A binder for IscA, an iron-binding Fe-S cluster assembly protein from Pseudonocardiaceae, faces a chemically mixed site. Nonpolar side chains lie among acidic ones, a few arginines and exposed strand backbone, and any polar group that becomes buried needs a partner to replace the water it loses.

The target sequence is: MLALTETAAEAISNILETNEMPEGSGLRIAATPNMAEEGLELSVAPNPAADDTVLEGGGAVIFLEPMAASALDDKVLDVERIPENESDGSGDEYRFAITPQSELQG

The starting nanobody is: QLQLVESGGGLVQAGGSLRLSCTASGSTNPMGWFRQGPGKEREFVAVISSSDGITYYVDSVKGRFTISRDNAKNTLYLQMNSLKSEDTAVYYCAATRGYYSYRRYWGKGTRVTVSS

Predicted starting complex, target first:
Amino acid sequence: MLALTETAAEAISNILETNEMPEGSGLRIAATPNMAEEGLELSVAPNPAADDTVLEGGGAVIFLEPMAASALDDKVLDVERIPENESDGSGDEYRFAITPQSELQG
Amino acid sequence: QLQLVESGGGLVQAGGSLRLSCTASGSTNPMGWFRQGPGKEREFVAVISSSDGITYYVDSVKGRFTISRDNAKNTLYLQMNSLKSEDTAVYYCAATRGYYSYRRYWGKGTRVTVSS
Repeated sequence: MLALTETAAEAISNILETNEMPEGSGLRIAATPNMAEEGLELSVAPNPAADDTVLEGGGAVIFLEPMAASALDDKVLDVERIPENESDGSGDEYRFAITPQSELQG
Repeated sequence: QLQLVESGGGLVQAGGSLRLSCTASGSTNPMGWFRQGPGKEREFVAVISSSDGITYYVDSVKGRFTISRDNAKNTLYLQMNSLKSEDTAVYYCAATRGYYSYRRYWGKGTRVTVSS
């Protein structure tokens, strides 16, 4: 099962609160056909797709597409917030990092 | 710098149709539409997942609006049928950028006015 750092849970909660999406929305993580090179796509969806796995914790709601759920089963999701000073209406950037759960013991 | 350019807005009679387009200038694809009516907060309209093509709509537009995209042209569409006066708004294209990251980008908007 994917684990979240406290920082990641807070970041996801903030994204959901500020994204102008309806109640029940979550951060959707989906595998791309070329996941090894392009990785995982992150978006906000108003509800999970039919086969998505739903994770909730620390105020965060995540929808995992089936291939992403499998790929992330033994991983930790962490996040870094990158403040943006642009006045064009852009929000902050969030960069997500994925590490094996075994590496958290170091 | 990602730029999103909407087009296709205009004045239309109730019951009519319009097709909105949004072209992205960068490596990321446009993914959704939002709208802001006079004196109202901006609200979600529709989104399409770029990875698997699954579409989502706010209940008030289901059956009337269709979101789609052309990946080769980096262009997002919104087909709006059976328009109502309540659909009058500035329609904004939205996109996110990159993999393993999240940041929302907005276009400048295109105005749709539905007259009775």

Each trial mutates the best nanobody so far, the incumbent, and is compared with it. All structures and outcomes here are computed predictions, with no laboratory measurement behind them.

Trial 1 is Y102F+R103K. Binder Y102 packs against target I15, N19, S43 and V44 and hydrogen bonds to N19, while binder R103 forms a salt bridge with target E84. The pair is predicted to be harmless, ranking about level, and the incumbent stays. Phenylalanine gives up the N19 bond but reaches target L27 and L42, and lysine loses the salt bridge. New nonpolar contact may offset the polar losses.

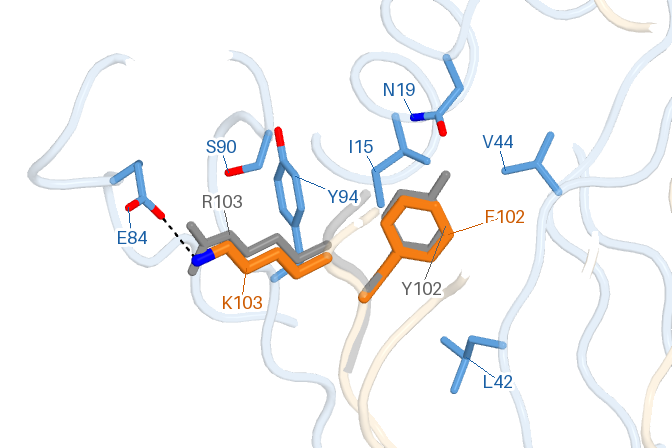
Y102F+R103K is shown near target I15, N19 and E84, with old side chains gray, new ones orange and target residues blue. Here and below, any dashes link polar atoms that lie close in one sampled model; the text counts only contacts that most of the models share.

Trial 2, Y100S+S101I, alters binder Y100, which lies against target G39, L40 and I98 and pairs its backbone with L40 and F96. Binder S101 touches target R95. The variant ranks far lower and cannot be placed reliably on the target. Lost aromatic packing is a plausible cause, although the bulkier isoleucine may contribute.

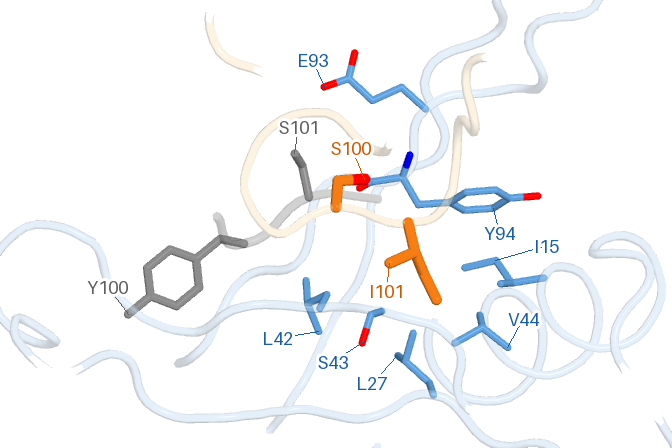
Y100S+S101I is laid onto the incumbent's pose, near target L42, E93 and Y94.

In trial 3, Y100R+Y102N replaces both tyrosines whose backbones pair with the target, at L40, F96 and Y94. This is predicted to be very harmful, and no dependable binding geometry emerges. Backbone hydrogen bonds are possible with either new residue, so the rings may be what holds the loop in position to form them.

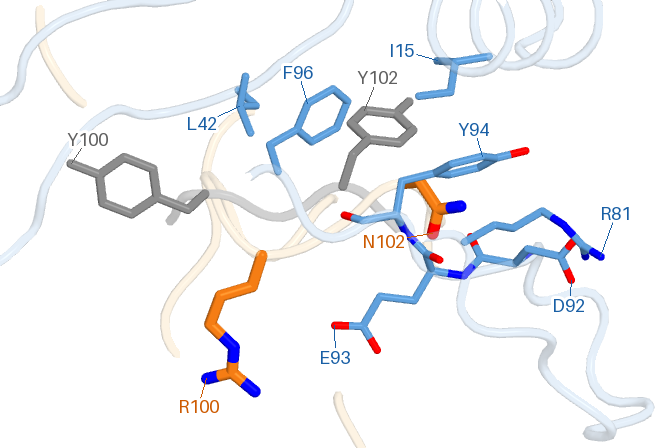
Y100R+Y102N is overlaid on the incumbent's pose, beside target I15, Y94 and F96.

Trial 4 tests D52P+Y99F. Binder D52 forms a salt bridge with target R28, and binder Y99 rests on target T32, E38, L40 and E41. The design ranks much lower, with its placement uncertain. Proline removes the charge and constrains the backbone, but its effect cannot be separated from that of the missing tyrosine hydroxyl.

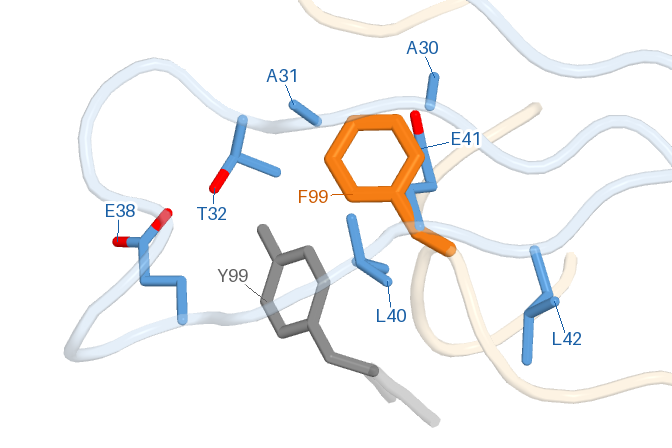
Y99F is laid onto the incumbent's pose, among target T32, E38, L40 and E41.

Trial 5 makes S51A+Y56F. Binder S51 hydrogen bonds to target E41 through both side chain and backbone, and binder Y56 covers target A45, P46 and N47. The pair is predicted to be helpful and is carried forward. Alanine keeps the backbone bond and adds packing on target A30 and T32, while phenylalanine adds target R28 and A49. Closer packing after removal of the hydroxyls seems to outweigh a salt bridge lost between binder R42 and target E20.

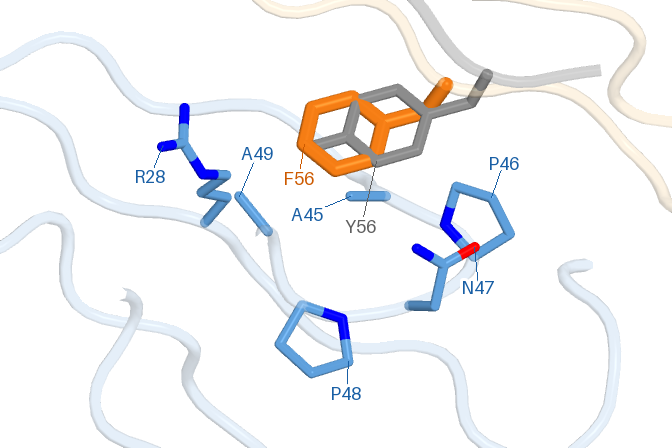
Y56F is shown with target R28, A45, P46, N47 and A49.

Trial 6, I54N+F56Y, changes binder I54, which touches target A49, and returns the hydroxyl to the ring lying over target A45 and P46. The variant ranks lower. Asparagine only grazes the target, and tyrosine hydrogen bonds to target R28 but loses N47 and A49. The new bond apparently does not repay the lost packing.

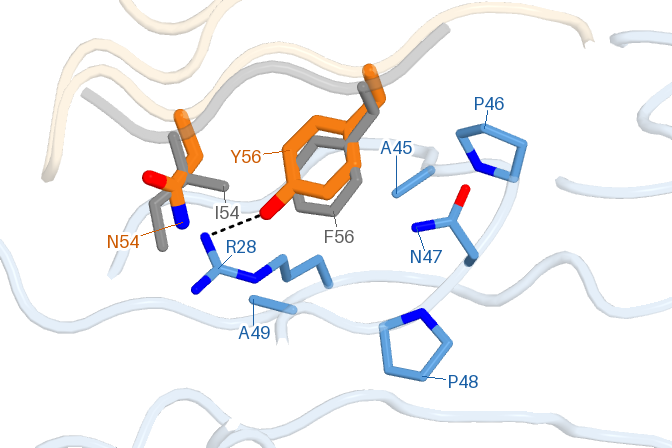
I54N+F56Y appears beside target R28, P46 and A49.

Trial 7 introduces A51G+Y102G. Binder A51 sits against target A30, T32 and E41, and binder Y102 contacts target I15, N19 and V44. These mutations are predicted to be strongly harmful, leaving no trustworthy model of the complex. Glycine probably costs both side-chain packing and loop rigidity.

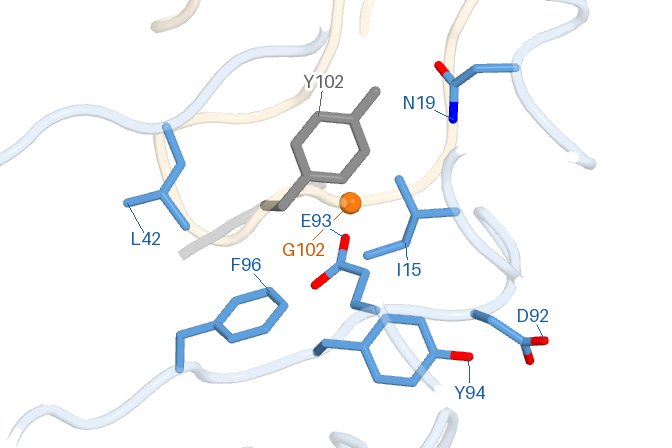
Y102G is shown with target I15, N19 and Y94.

In trial 8, Y102F+R103L removes the hydroxyl near target N19 and replaces an arginine that now touches only target E93. The design ranks higher and becomes the incumbent. Phenylalanine packs against target I15, N19, L27, S43 and V44, and leucine adds the target loop at S87, D88 and G89. Binder R104 and Y105 also engage that loop. Since Y102F brings no gain alongside lysine in trial 1, leucine may be the difference, though the two backgrounds are not identical.

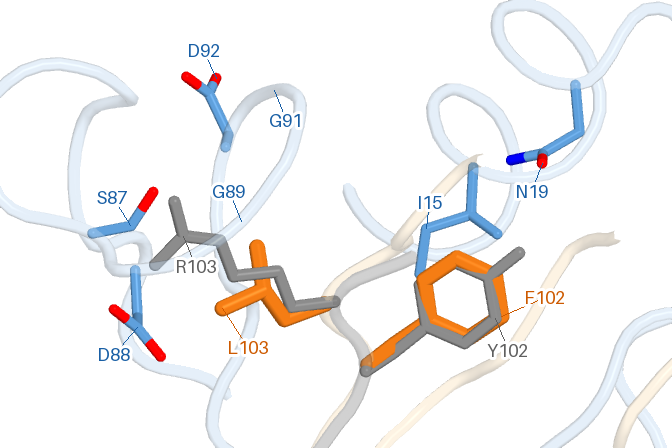
Y102F+R103L is drawn with target I15, N19, S87, D88 and G89.

Trial 9, F102S+L103S, puts serine in place of the ring beside target I15 and L27 and the leucine on the target loop. It ranks far lower. Binder S102 retains only target I15, losing the backbone bond to Y94, and binder S103 merely brushes target S90. Small polar side chains seem unable to fill these spaces.

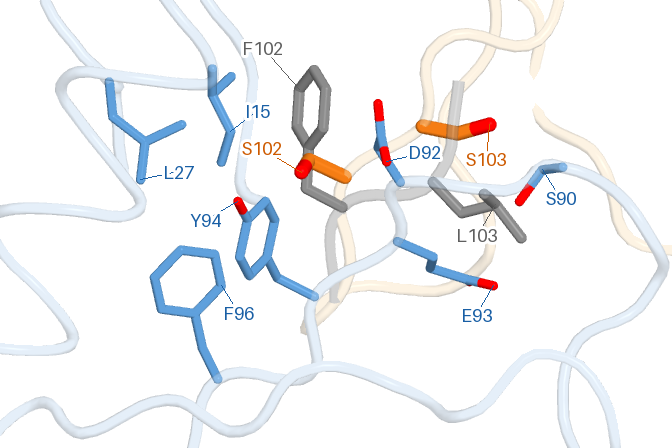
F102S+L103S is shown near target I15, L27, S90 and Y94.

Trial 10 is P30H+Y99M. In the incumbent, binder P30 touches target E41 and S43, and binder Y99 touches target L40. The combination is predicted to be very harmful. Histidine hydrogen bonds to the backbone of target L42 and methionine shifts to target E41, while the binder loses hydrogen bonds to target E20 and E41 elsewhere. A local gain may thus come with a wider disturbance.

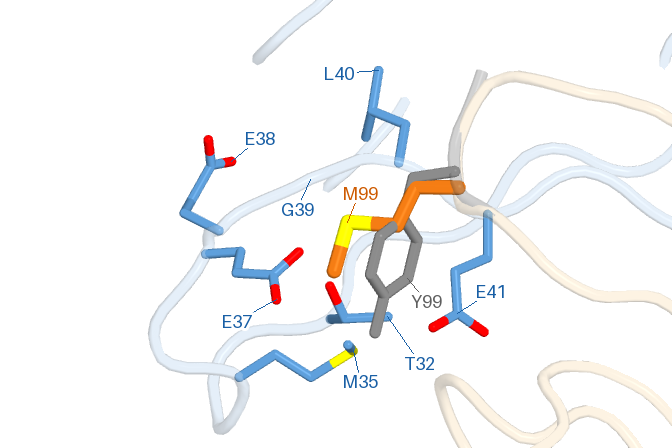
Y99M appears with target T32, E38, L40 and E41.

Trial 11, P30S+R104M, changes the same proline along with binder R104, which hydrogen bonds to target N19 and, backbone to backbone, to S90. The variant ranks higher, and both mutations are kept. Serine makes only faint contact, and methionine retains a backbone bond to target S90 while losing N19. Binder F102 gains target L42, and binder L103 exchanges target S87 for G91. These small shifts do not clearly explain the improvement.

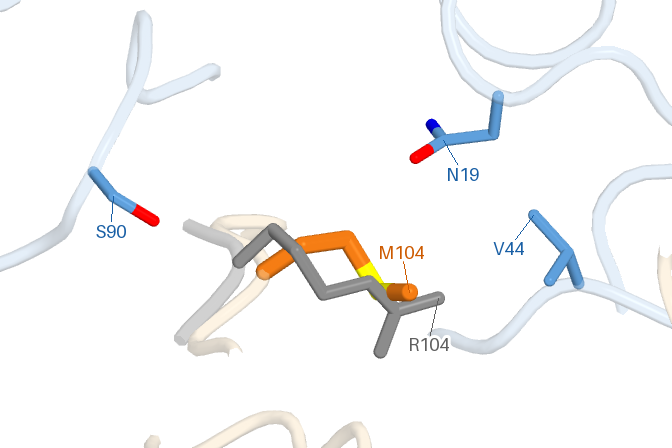
R104M is shown with target N19, V44 and S90.

Trial 12 tests F56Y+M104Q. Binder F56 spans target R28, A45, P46, N47 and A49, and binder M104 bonds to target S90. The pair is predicted to be harmful. Tyrosine again hydrogen bonds to target R28 and loses A49, while glutamine bonds to target N19 in place of S90. As in trial 6, packing on A49 may be worth more than an added polar contact.

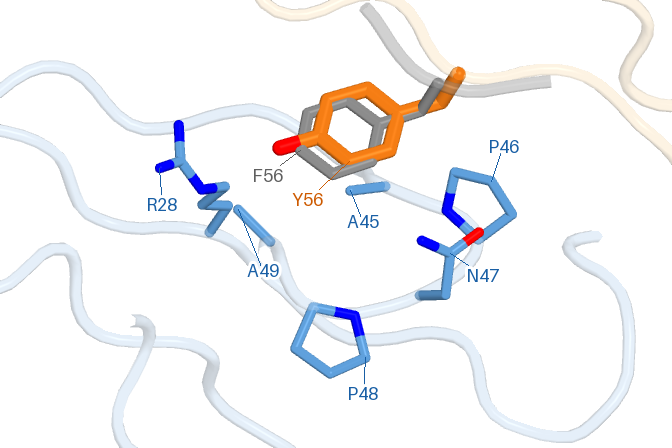
F56Y is drawn against target R28, A45, P46 and A49.

In trial 13, D52E+F56I lengthens the acid paired with target R28 and makes the side chain over target A45 and P46 aliphatic. The design ranks much lower. Glutamate finds no stable partner, isoleucine misses target R28 and N47, and binder A51 loses target A30 and E41. The salt bridge appears to depend on reach as well as charge, although losing the ring could also disturb it.

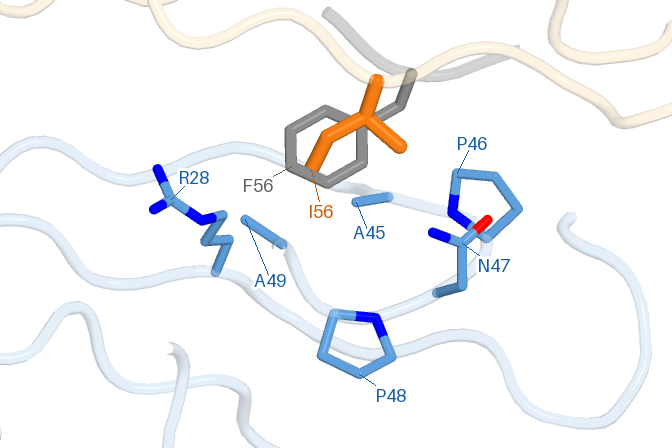
F56I is shown beside target R28, A45, P46 and N47.

Trial 14 makes D52I+L103G, replacing the partner of target R28 and the leucine against target D88, G89, G91 and E93. This is predicted to be strongly harmful. Isoleucine makes no lasting contact, glycine scarcely reaches target E93, and binder A51 again loses target A30 and E41. That recurrence suggests that binder D52 helps position its loop.

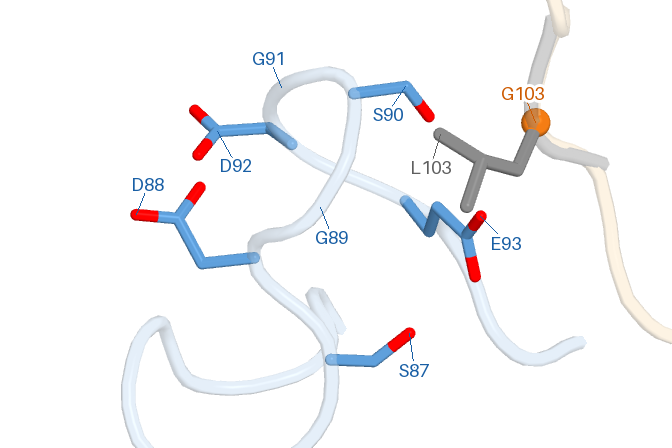
L103G appears alongside target residues S87 to E93.

Trial 15, D52Y+Y105T, alters the same aspartate and binder Y105, which hydrogen bonds to target D88 and packs against D88 and G89. The variant ranks far lower. The new tyrosine touches target P33 instead of R28, threonine has no steady contact, and binder A51 loses packing once more. Losses in two separate regions probably add together.

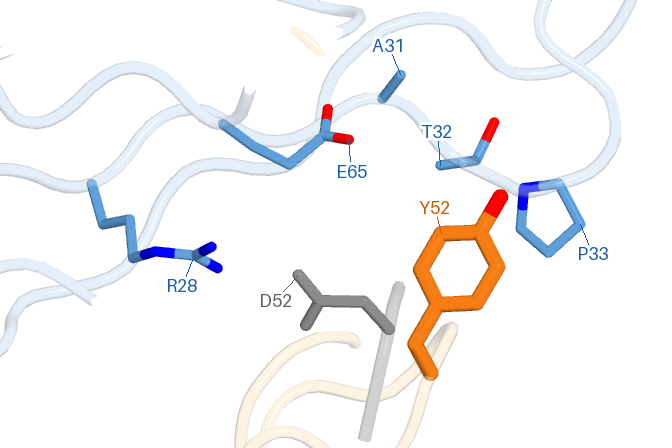
D52Y is shown with target R28, T32 and P33.

Trial 16 is S30K+Y99R. Binder S30 lightly touches target E41 and S43, and binder Y99 lies on target T32, E38, G39 and L40. The pair is predicted to be very harmful, and the variant has no reliable placement. Nearby target glutamates might seem to invite positive charge, but long, flexible cations may be poor substitutes for a small residue and a packed ring.

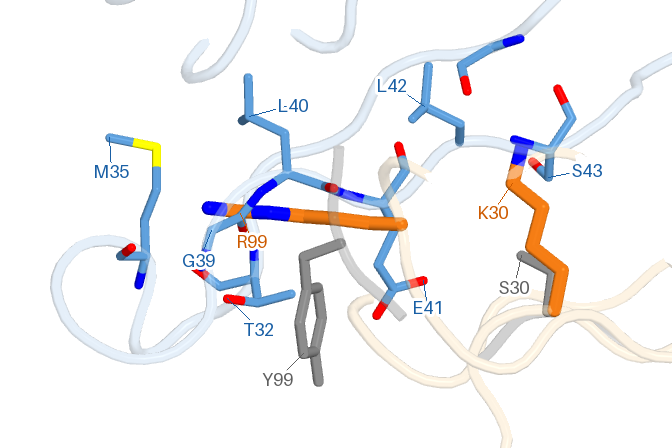
S30K+Y99R is laid onto the incumbent's pose, near target T32, L40, E41 and S43.

The best design is therefore that of trial 11, which carries P30S+S51A+Y56F+Y102F+R103L+R104M and ranks far higher than the start, with a confidently predicted interface.

Its sequence is: QLQLVESGGGLVQAGGSLRLSCTASGSTNSMGWFRQGPGKEREFVAVISSADGITFYVDSVKGRFTISRDNAKNTLYLQMNSLKSEDTAVYYCAATRGYYSFLMYWGKGTRVTVSS

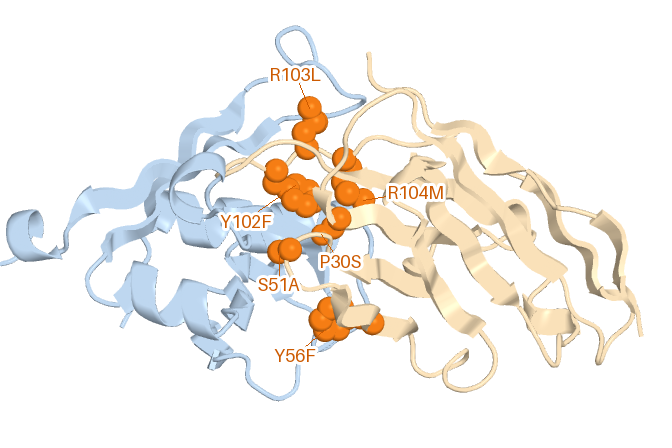
The final complex shows the target in pale blue and the binder in pale orange, with side chains that differ from the start as orange spheres.

The predictions favor an interface carried by binder residues 99 to 105, although paired mutations make each single-position preference an inference. Binder Y99 and Y100 pack around target L40, and the backbones of binder residues 100 and 102 pair with the target's strands. Position 102 suits an aromatic ring against target I15 and V44, with the hydroxyl dispensable. Leucine at 103 and tyrosine at 105 cover the target loop around D88 and G89, and position 104 can bond to that loop through its backbone without a charged side chain.

In the second contact region, the predictions favor alanine at binder position 51, aspartate at 52 to pair with target R28, and isoleucine at 54 and phenylalanine at 56 near target A49. A small residue suits binder position 30. They disfavor shrinking the aromatic anchors or making them charged, replacing binder D52 even with glutamate, and giving up nonpolar packing for an extra hydrogen bond.